# Substitutions in a nanobody against a SUKH-4 immunity protein

The target is a SUKH-4 immunity protein from Micromonosporaceae.

Target sequence: MNDHHGGAWTLHRSDDGGVLADLVVNGGDFPWLYARVDPREGLAEVRPLFVEELRLLDGIDEDVESWEHAYEAVRNAVTLRYPDGQEVPEFLLHIDGNEAWWRWSDEPFDEQNA

Starting nanobody, numbered sequentially along the chain: EVQLLESGGGEVQPGGSLRLSCAASGFTLSSYIMSWYRQAPGKQREWVSVIYNSGYTLYAESVKGRFTISRDNAKNTLYLQMSSLRAEDTAVYYCTSFRWSPVGLLIADEYWGQGTLVTVKP

Folding the sequences together gives this model.
Amino acid sequence: MNDHHGGAWTLHRSDDGGVLADLVVNGGDFPWLYARVDPREGLAEVRPLFVEELRLLDGIDEDVESWEHAYEAVRNAVTLRYPDGQEVPEFLLHIDGNEAWWRWSDEPFDEQNA
Amino acid sequence: EVQLLESGGGEVQPGGSLRLSCAASGFTLSSYIMSWYRQAPGKQREWVSVIYNSGYTLYAESVKGRFTISRDNAKNTLYLQMSSLRAEDTAVYYCTSFRWSPVGLLIADEYWGQGTLVTVKP
């Protein structure tokens, strides 16, 4: 099983599948992968969602519900794909400027608990 | 009850190879995310490699190209093939397992083995 060696992950717009960015992995601190964001046309339309999510993350101990709503907006607006093009079932993705970091599950949470 | 039991450690010369094994019992190994960590004397524990349920693998930069993580689902066993070993690879190596919590992708149901010592001789 050696099929995830290198290559860029991609960020896609949920409504039409258009590619918003290449995420070029440049490091890791498990469970986080770190990447440079190489933007494509349309990324600017979703950046405010990531900015708001990160802003609320700073205060998450005091107001987790606001962060959860902001994170849900991110998950509704974008999908994340592996280097082989398959959709990542579950992810927690942050983007700040041209840096991204994420963690993920290979299975939907409902199936994990089945 | 969940148990993880590492084996395969020992002494080896620089440039040598070892294969570590981790026998899992009490759960189906392929249903969990499996990792290797290591801890050298006096150092903080550091992550070495992971294999996800899907078979997706990742490696720490310090071991990339030299170490290979794999599993044998029929034997319910995780492996770490180590080659081109260096003095800095000397450590106790730990097998770990976990699943993601649905809230925030937190580590849940985490288990650790007792460790196996790898010594790379000068």

All structures and effects on binding described here are computed, not measured.

## 1. F98→L, S101→M, P102→S

The binder bearing F98→L, S101→M and P102→S in CDR3 is predicted to engage the target more tightly than the starting design does. L98 keeps the contact with target F30, while M101 and S102 make less contact with target F109 than their predecessors. Binder I33 and Y52 now also meet F30, and binder W100 stops packing against target W104. Better enclosure of F30 may explain the gain, though no single substitution can be credited. This mutant becomes the working design.

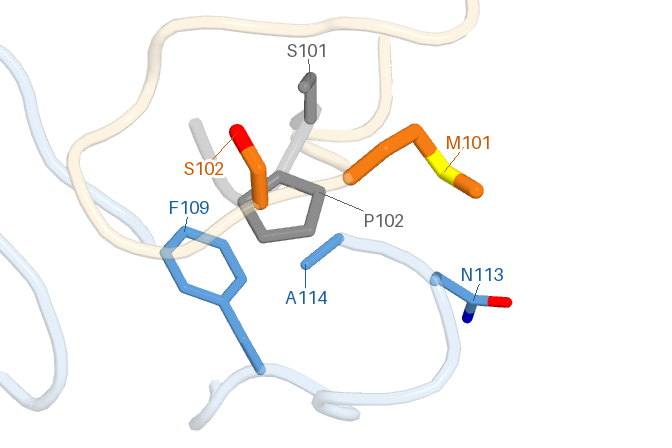
P102→S and S101→M near target F109, with old side chains gray, new ones orange and target residues blue. Dashes in these pictures mark polar contacts in a single prediction; the text counts only contacts that most of the models share.

## 2. Y52→R, N53→S, S102→R

For the mutant with Y52→R and N53→S in CDR2 and S102→R in CDR3, predicted affinity declines sharply. No reliable complex emerges. Binder Y52 normally lies against target F30 and W104, an aromatic patch that may suit a charged arginine poorly. None of the substitutions is kept.

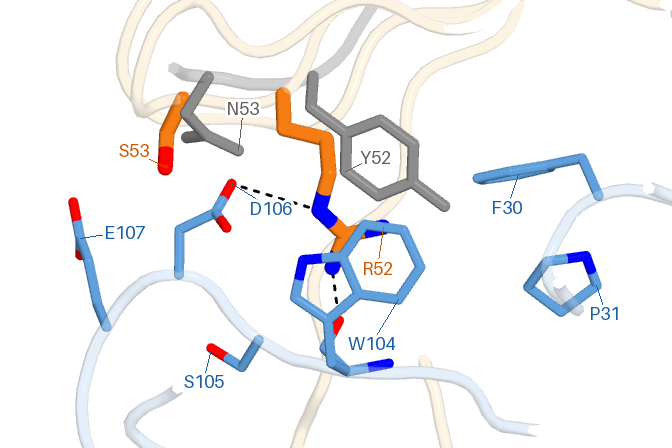
Y52→R and N53→S beside target F30, W104, D106 and E107.

## 3. L98→F, S102→P, G104→L

L98→F, S102→P and G104→L leave the nanobody a much weaker predicted binder. Its placement is uncertain, and the mutant is dropped. Two substitutions restore starting residues, while the third replaces a CDR3 glycine that only grazes target L92. The loop may need glycine's flexibility, but that effect cannot be separated from the reversions.

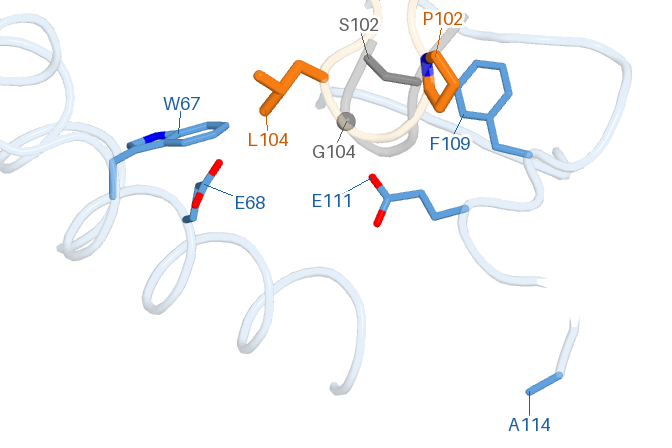
G104→L and S102→P with target W67, E68 and F109.

## 4. Y52→L, Y56→L

Relative to the working design, Y52→L and Y56→L make the modelled interaction far weaker. Both CDR2 tyrosines rest on target W104, with Y52 also reaching target F30 and Y56 target H5. The mutant cannot be placed reliably, suggesting that leucine's hydrophobicity does not replace a broad ring at one or both sites. The tyrosines stay.

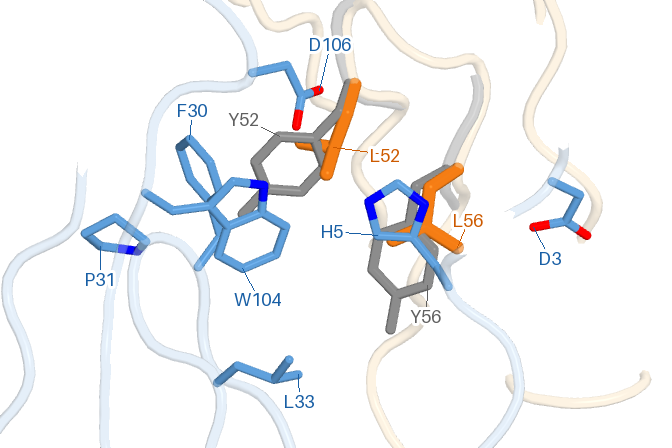
Y52→L and Y56→L laid onto the earlier design's pose, near target H5, F30 and W104.

## 5. Y56→T, W100→L, M101→L

The binder bearing Y56→T, W100→L and M101→L is expected to engage the target far less tightly than the working design does. It has no dependable binding position and is set aside. Binder M101 has no steady contact to lose, but W100 touches target P31, R103, S105 and F109 and hydrogen-bonds to the backbone of target W104. Losing this indole along with the Y56 ring is a plausible cause.

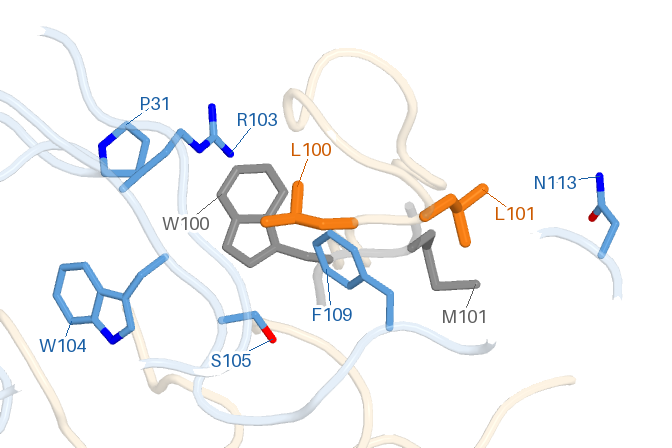
W100→L and M101→L near target P31, R103, W104 and F109.

## 6. N53→D, L98→I

For the N53→D, L98→I mutant, computed affinity declines. Binder I98 still contacts target F30, whereas D53 puts a negative charge close to target D106 and E107, which asparagine only brushes. Repulsion is the likely cost, although the change at 98 may contribute. Neither is kept.

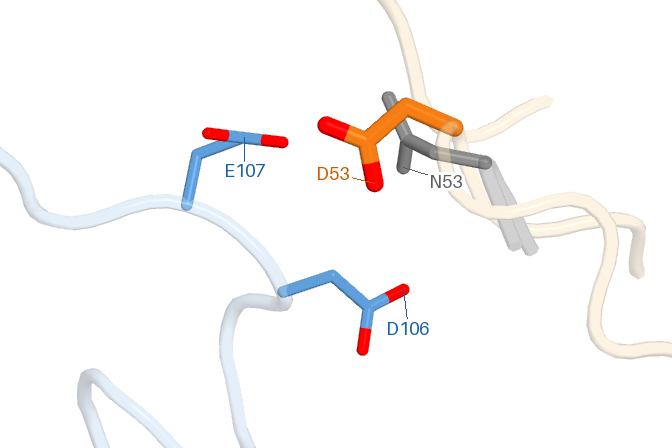
N53→D next to target D106 and E107.

## 7. S54→T, L105→I

S54→T and L105→I leave the nanobody a much weaker binder in the prediction. T54 preserves serine's hydrogen bonds to target D106, and binder N53 gains one. I105 contacts target F91, L92 and F109, but loses leucine's packing against target E90, R103 and W104 and its backbone hydrogen bond to R103. Branching near the backbone may seat poorly at this loop position. The working design stands.

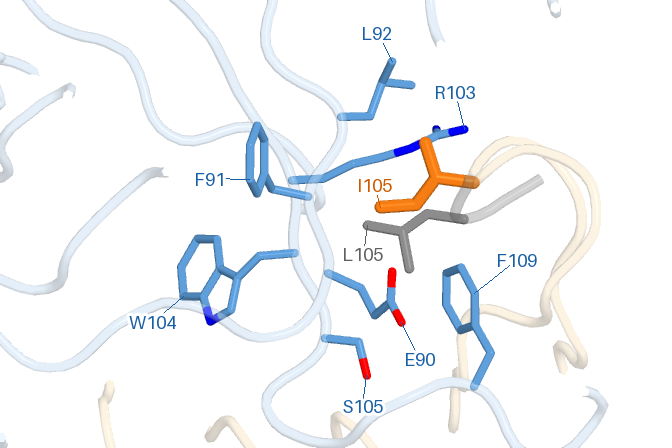
L105→I among target E90, F91, L92, R103 and W104.

## 8. V103→I

Relative to the working design, V103→I makes the predicted interaction neither stronger nor weaker. Valine at this CDR3 position rests against target F109, and isoleucine only skims it, so the extra carbon appears to find nothing useful to cover. The substitution is not carried forward from this mutant.

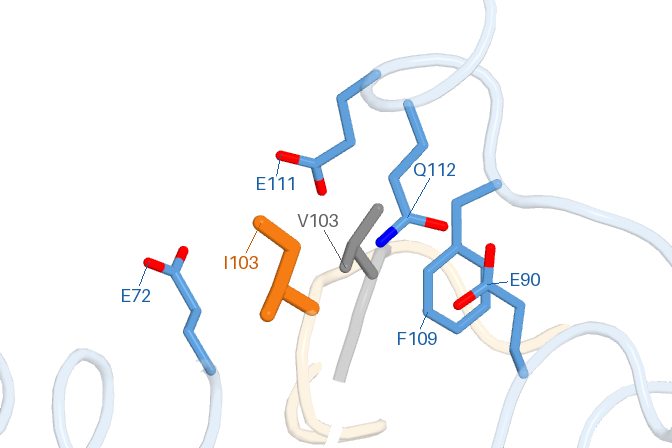
V103→I near target E90 and F109.

## 9. Y52→W

The binder bearing Y52→W is predicted to engage the target about as tightly as the working design does. Tryptophan keeps target F30 and W104 and reaches target D106. Binder N53 adds a backbone hydrogen bond to D106, and binder L58 meets target G28. The site seems to accept either aromatic ring, but the contacts do not explain why the additions bring no gain. Y52 stays.

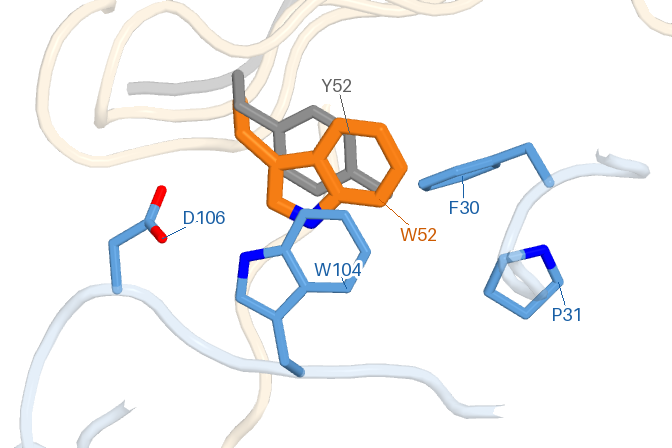
Y52→W against target F30, W104 and D106.

## 10. N53→P

For the N53→P mutant, predicted affinity improves. Proline settles against target D106, where asparagine makes only glancing contact, although binder Y56 loses its contact with target H5. Proline brings no charge to this acidic loop, and its ring may hold CDR2 in a favorable turn. This becomes the working design.

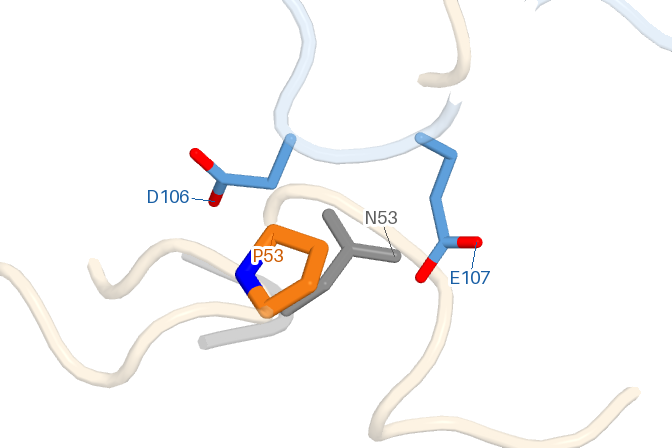
N53→P beside target D106 and E107.

## 11. V103→I, L105→G

V103→I and L105→G together leave the nanobody a stronger predicted binder. I103 takes over the site held by binder L105, contacting target E90, F91, L92, R103, W104 and F109 and making the backbone hydrogen bond to R103. G105 hardly touches the target. Binder G55 and T57 gain contacts with target H5, while binder W100 loses its hydrogen bond to W104 and its packing on target S105.

Since V103→I alone is neutral in mutant 8, removing the leucine probably lets CDR3 shift and seat a different anchor. Both substitutions join the working design.

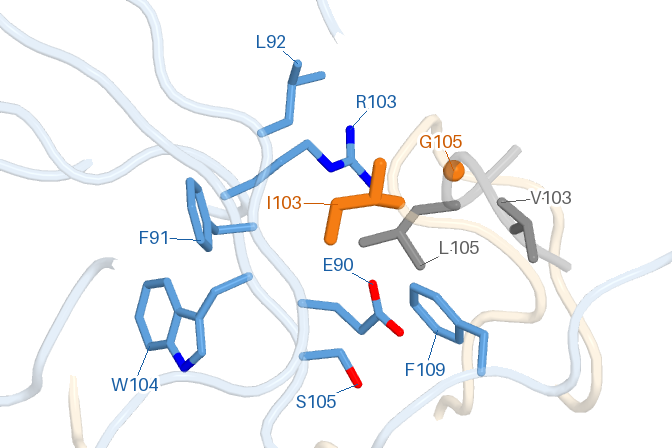
V103→I and L105→G near target F91, L92, R103 and W104, with the old binder laid onto the new pose.

## 12. S102→F, I103→F

Relative to the working design, S102→F and I103→F make the computed interaction much weaker. F102, like serine, only grazes target F109. F103 reaches the same residues as isoleucine but loses the backbone hydrogen bond to target R103, and binder G55 and T57 lose theirs to target H5. The added bulk may push both loops out of alignment. The mutant is dropped.

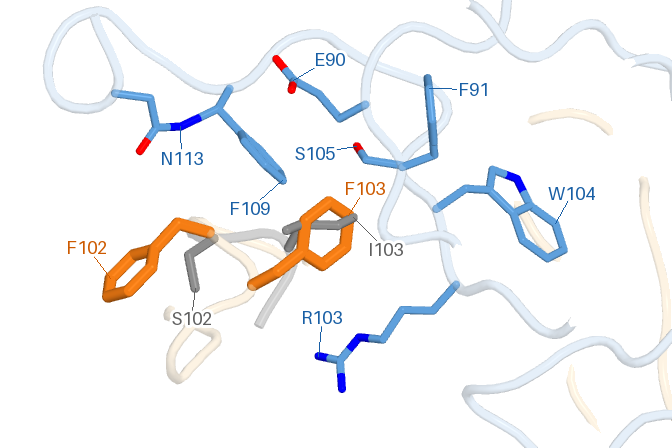
I103→F and S102→F near target F91, R103, W104 and F109.

## 13. P53→S

The binder bearing P53→S is expected to engage the target far less tightly than the working design does. Serine trades proline's packing on target D106 for hydrogen bonds, but binder Y56 loses target H4 and binder T57 loses target H5. Proline's hold on the shape of CDR2 appears to be worth more than the new bonds. P53 stays.

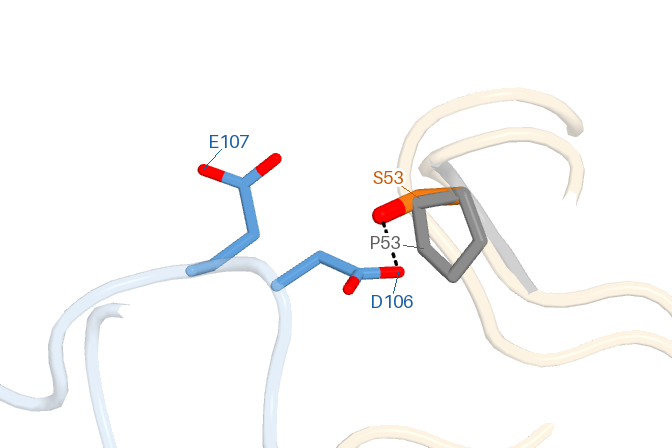
P53→S beside target D106 and E107.

## 14. Y52→K, G105→Y

For the Y52→K, G105→Y mutant, modelled affinity declines steeply. No trustworthy arrangement is found, so the reasons are tentative. Lysine removes the ring facing target F30 and W104, and tyrosine may crowd CDR3 near target R103. Neither is kept.

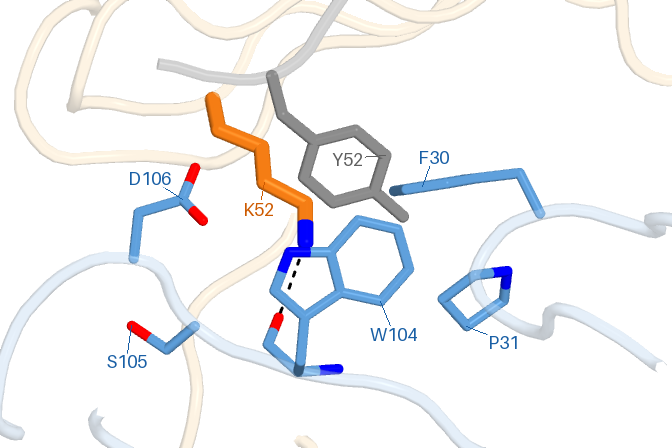
Y52→K near target F30, W104 and D106.

## 15. P53→Y, L98→V, G105→R

P53→Y, L98→V and G105→R leave the nanobody a far weaker predicted binder. The mutant gives up proline beside target D106, shortens a side chain touching target F30 and may bring positive charge near target R103. With its binding geometry unresolved, any of these could be responsible. The working design is unchanged.

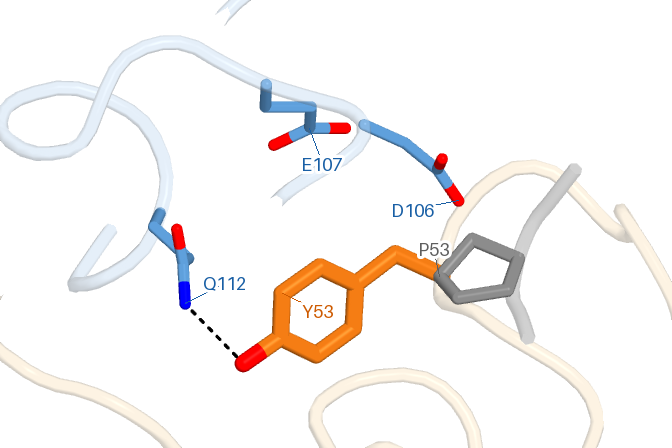
P53→Y near target D106, E107 and Q112.

## 16. L58→Q

Relative to the working design, L58→Q makes the predicted interaction far weaker. This CDR2 leucine lies against target G28 and L33, and replacing it with a polar amide is enough to leave the complex ill-defined. That strand surface probably needs a nonpolar partner. L58 stays.

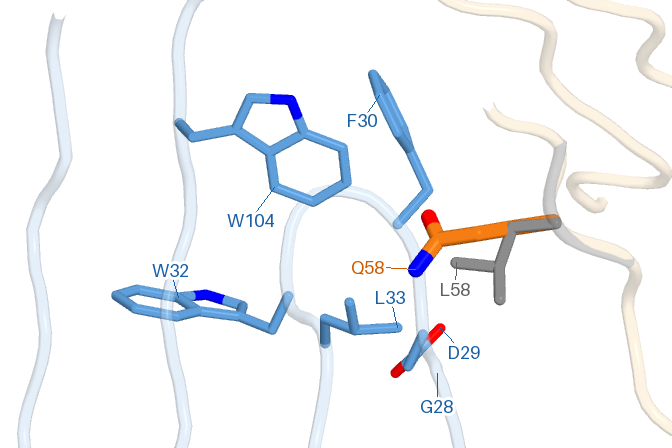
L58→Q laid onto the earlier design's pose, near target G28, F30 and L33.

## 17. M101→L, I103→M

The binder bearing M101→L and I103→M is predicted to engage the target less tightly than the working design does. Position 101 remains in marginal contact with target F109. M103 keeps isoleucine's neighbors but lacks the backbone hydrogen bond to target R103, and binder L98 loses target F30. Flexible methionine may anchor CDR3 less precisely. The mutant is not kept.

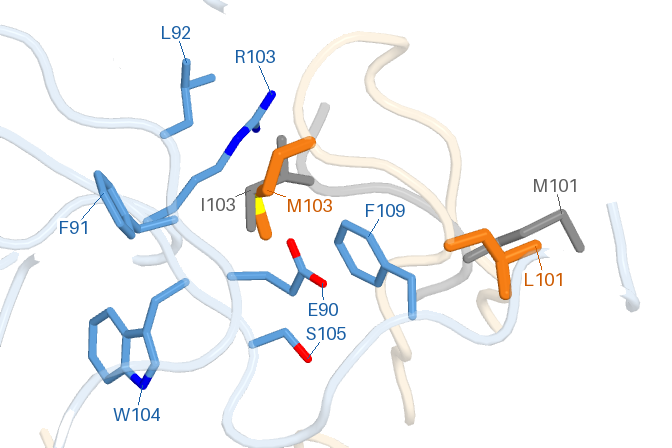
I103→M and M101→L near target F91, L92, R103 and F109.

## The final design

Mutant 11 is the best design overall, with far stronger predicted binding than the start and a confidently modelled interface. It carries N53→P, F98→L, S101→M, P102→S, V103→I and L105→G.

Final sequence: EVQLLESGGGEVQPGGSLRLSCAASGFTLSSYIMSWYRQAPGKQREWVSVIYPSGYTLYAESVKGRFTISRDNAKNTLYLQMSSLRAEDTAVYYCTSLRWMSIGGLIADEYWGQGTLVTVKP

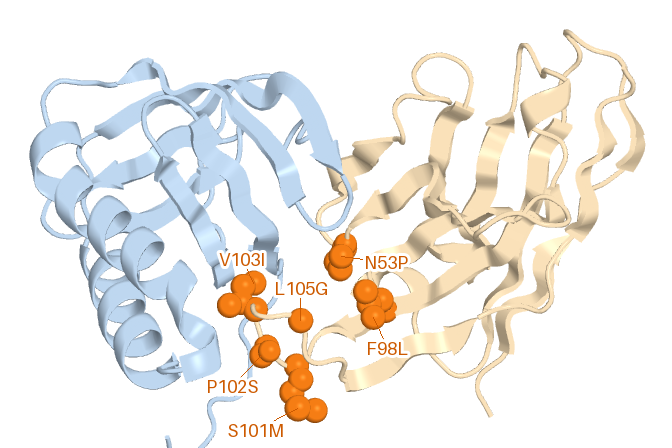
The final complex, with the target pale blue, the binder pale orange and side chains that differ from the start as orange spheres.

## What this target wants from a binder

The predictions favor hydrophobic cover over target F30, supplied by binder I33, W47, V50, Y52, L98 and W100. Binder position 52 accepts tyrosine or tryptophan, and 58 favors nonpolar leucine against target G28 and L33. Aromatic rings at binder 56 and 100 also seem worth keeping, though that evidence comes from combined substitutions.

The patch around target F91, L92, W104 and F109 favors an aliphatic CDR3 anchor whose backbone hydrogen-bonds to target R103. The best arrangement found is binder I103 with glycine at 105. Mutants that contact the patch without that bond all have weaker predicted binding.

In CDR2, the predictions favor proline at 53, with binder S54 hydrogen-bonded to target D106 and binder G55 and T57 to target H5.

They argue against negative charge beside target D106 and E107, a polar residue at binder 58 and, more tentatively, positive charge at binder 52 or large rings at binder 103 and 105. Added contacts alone do not ensure a predicted gain, and preserving the shape of the loops appears to matter more.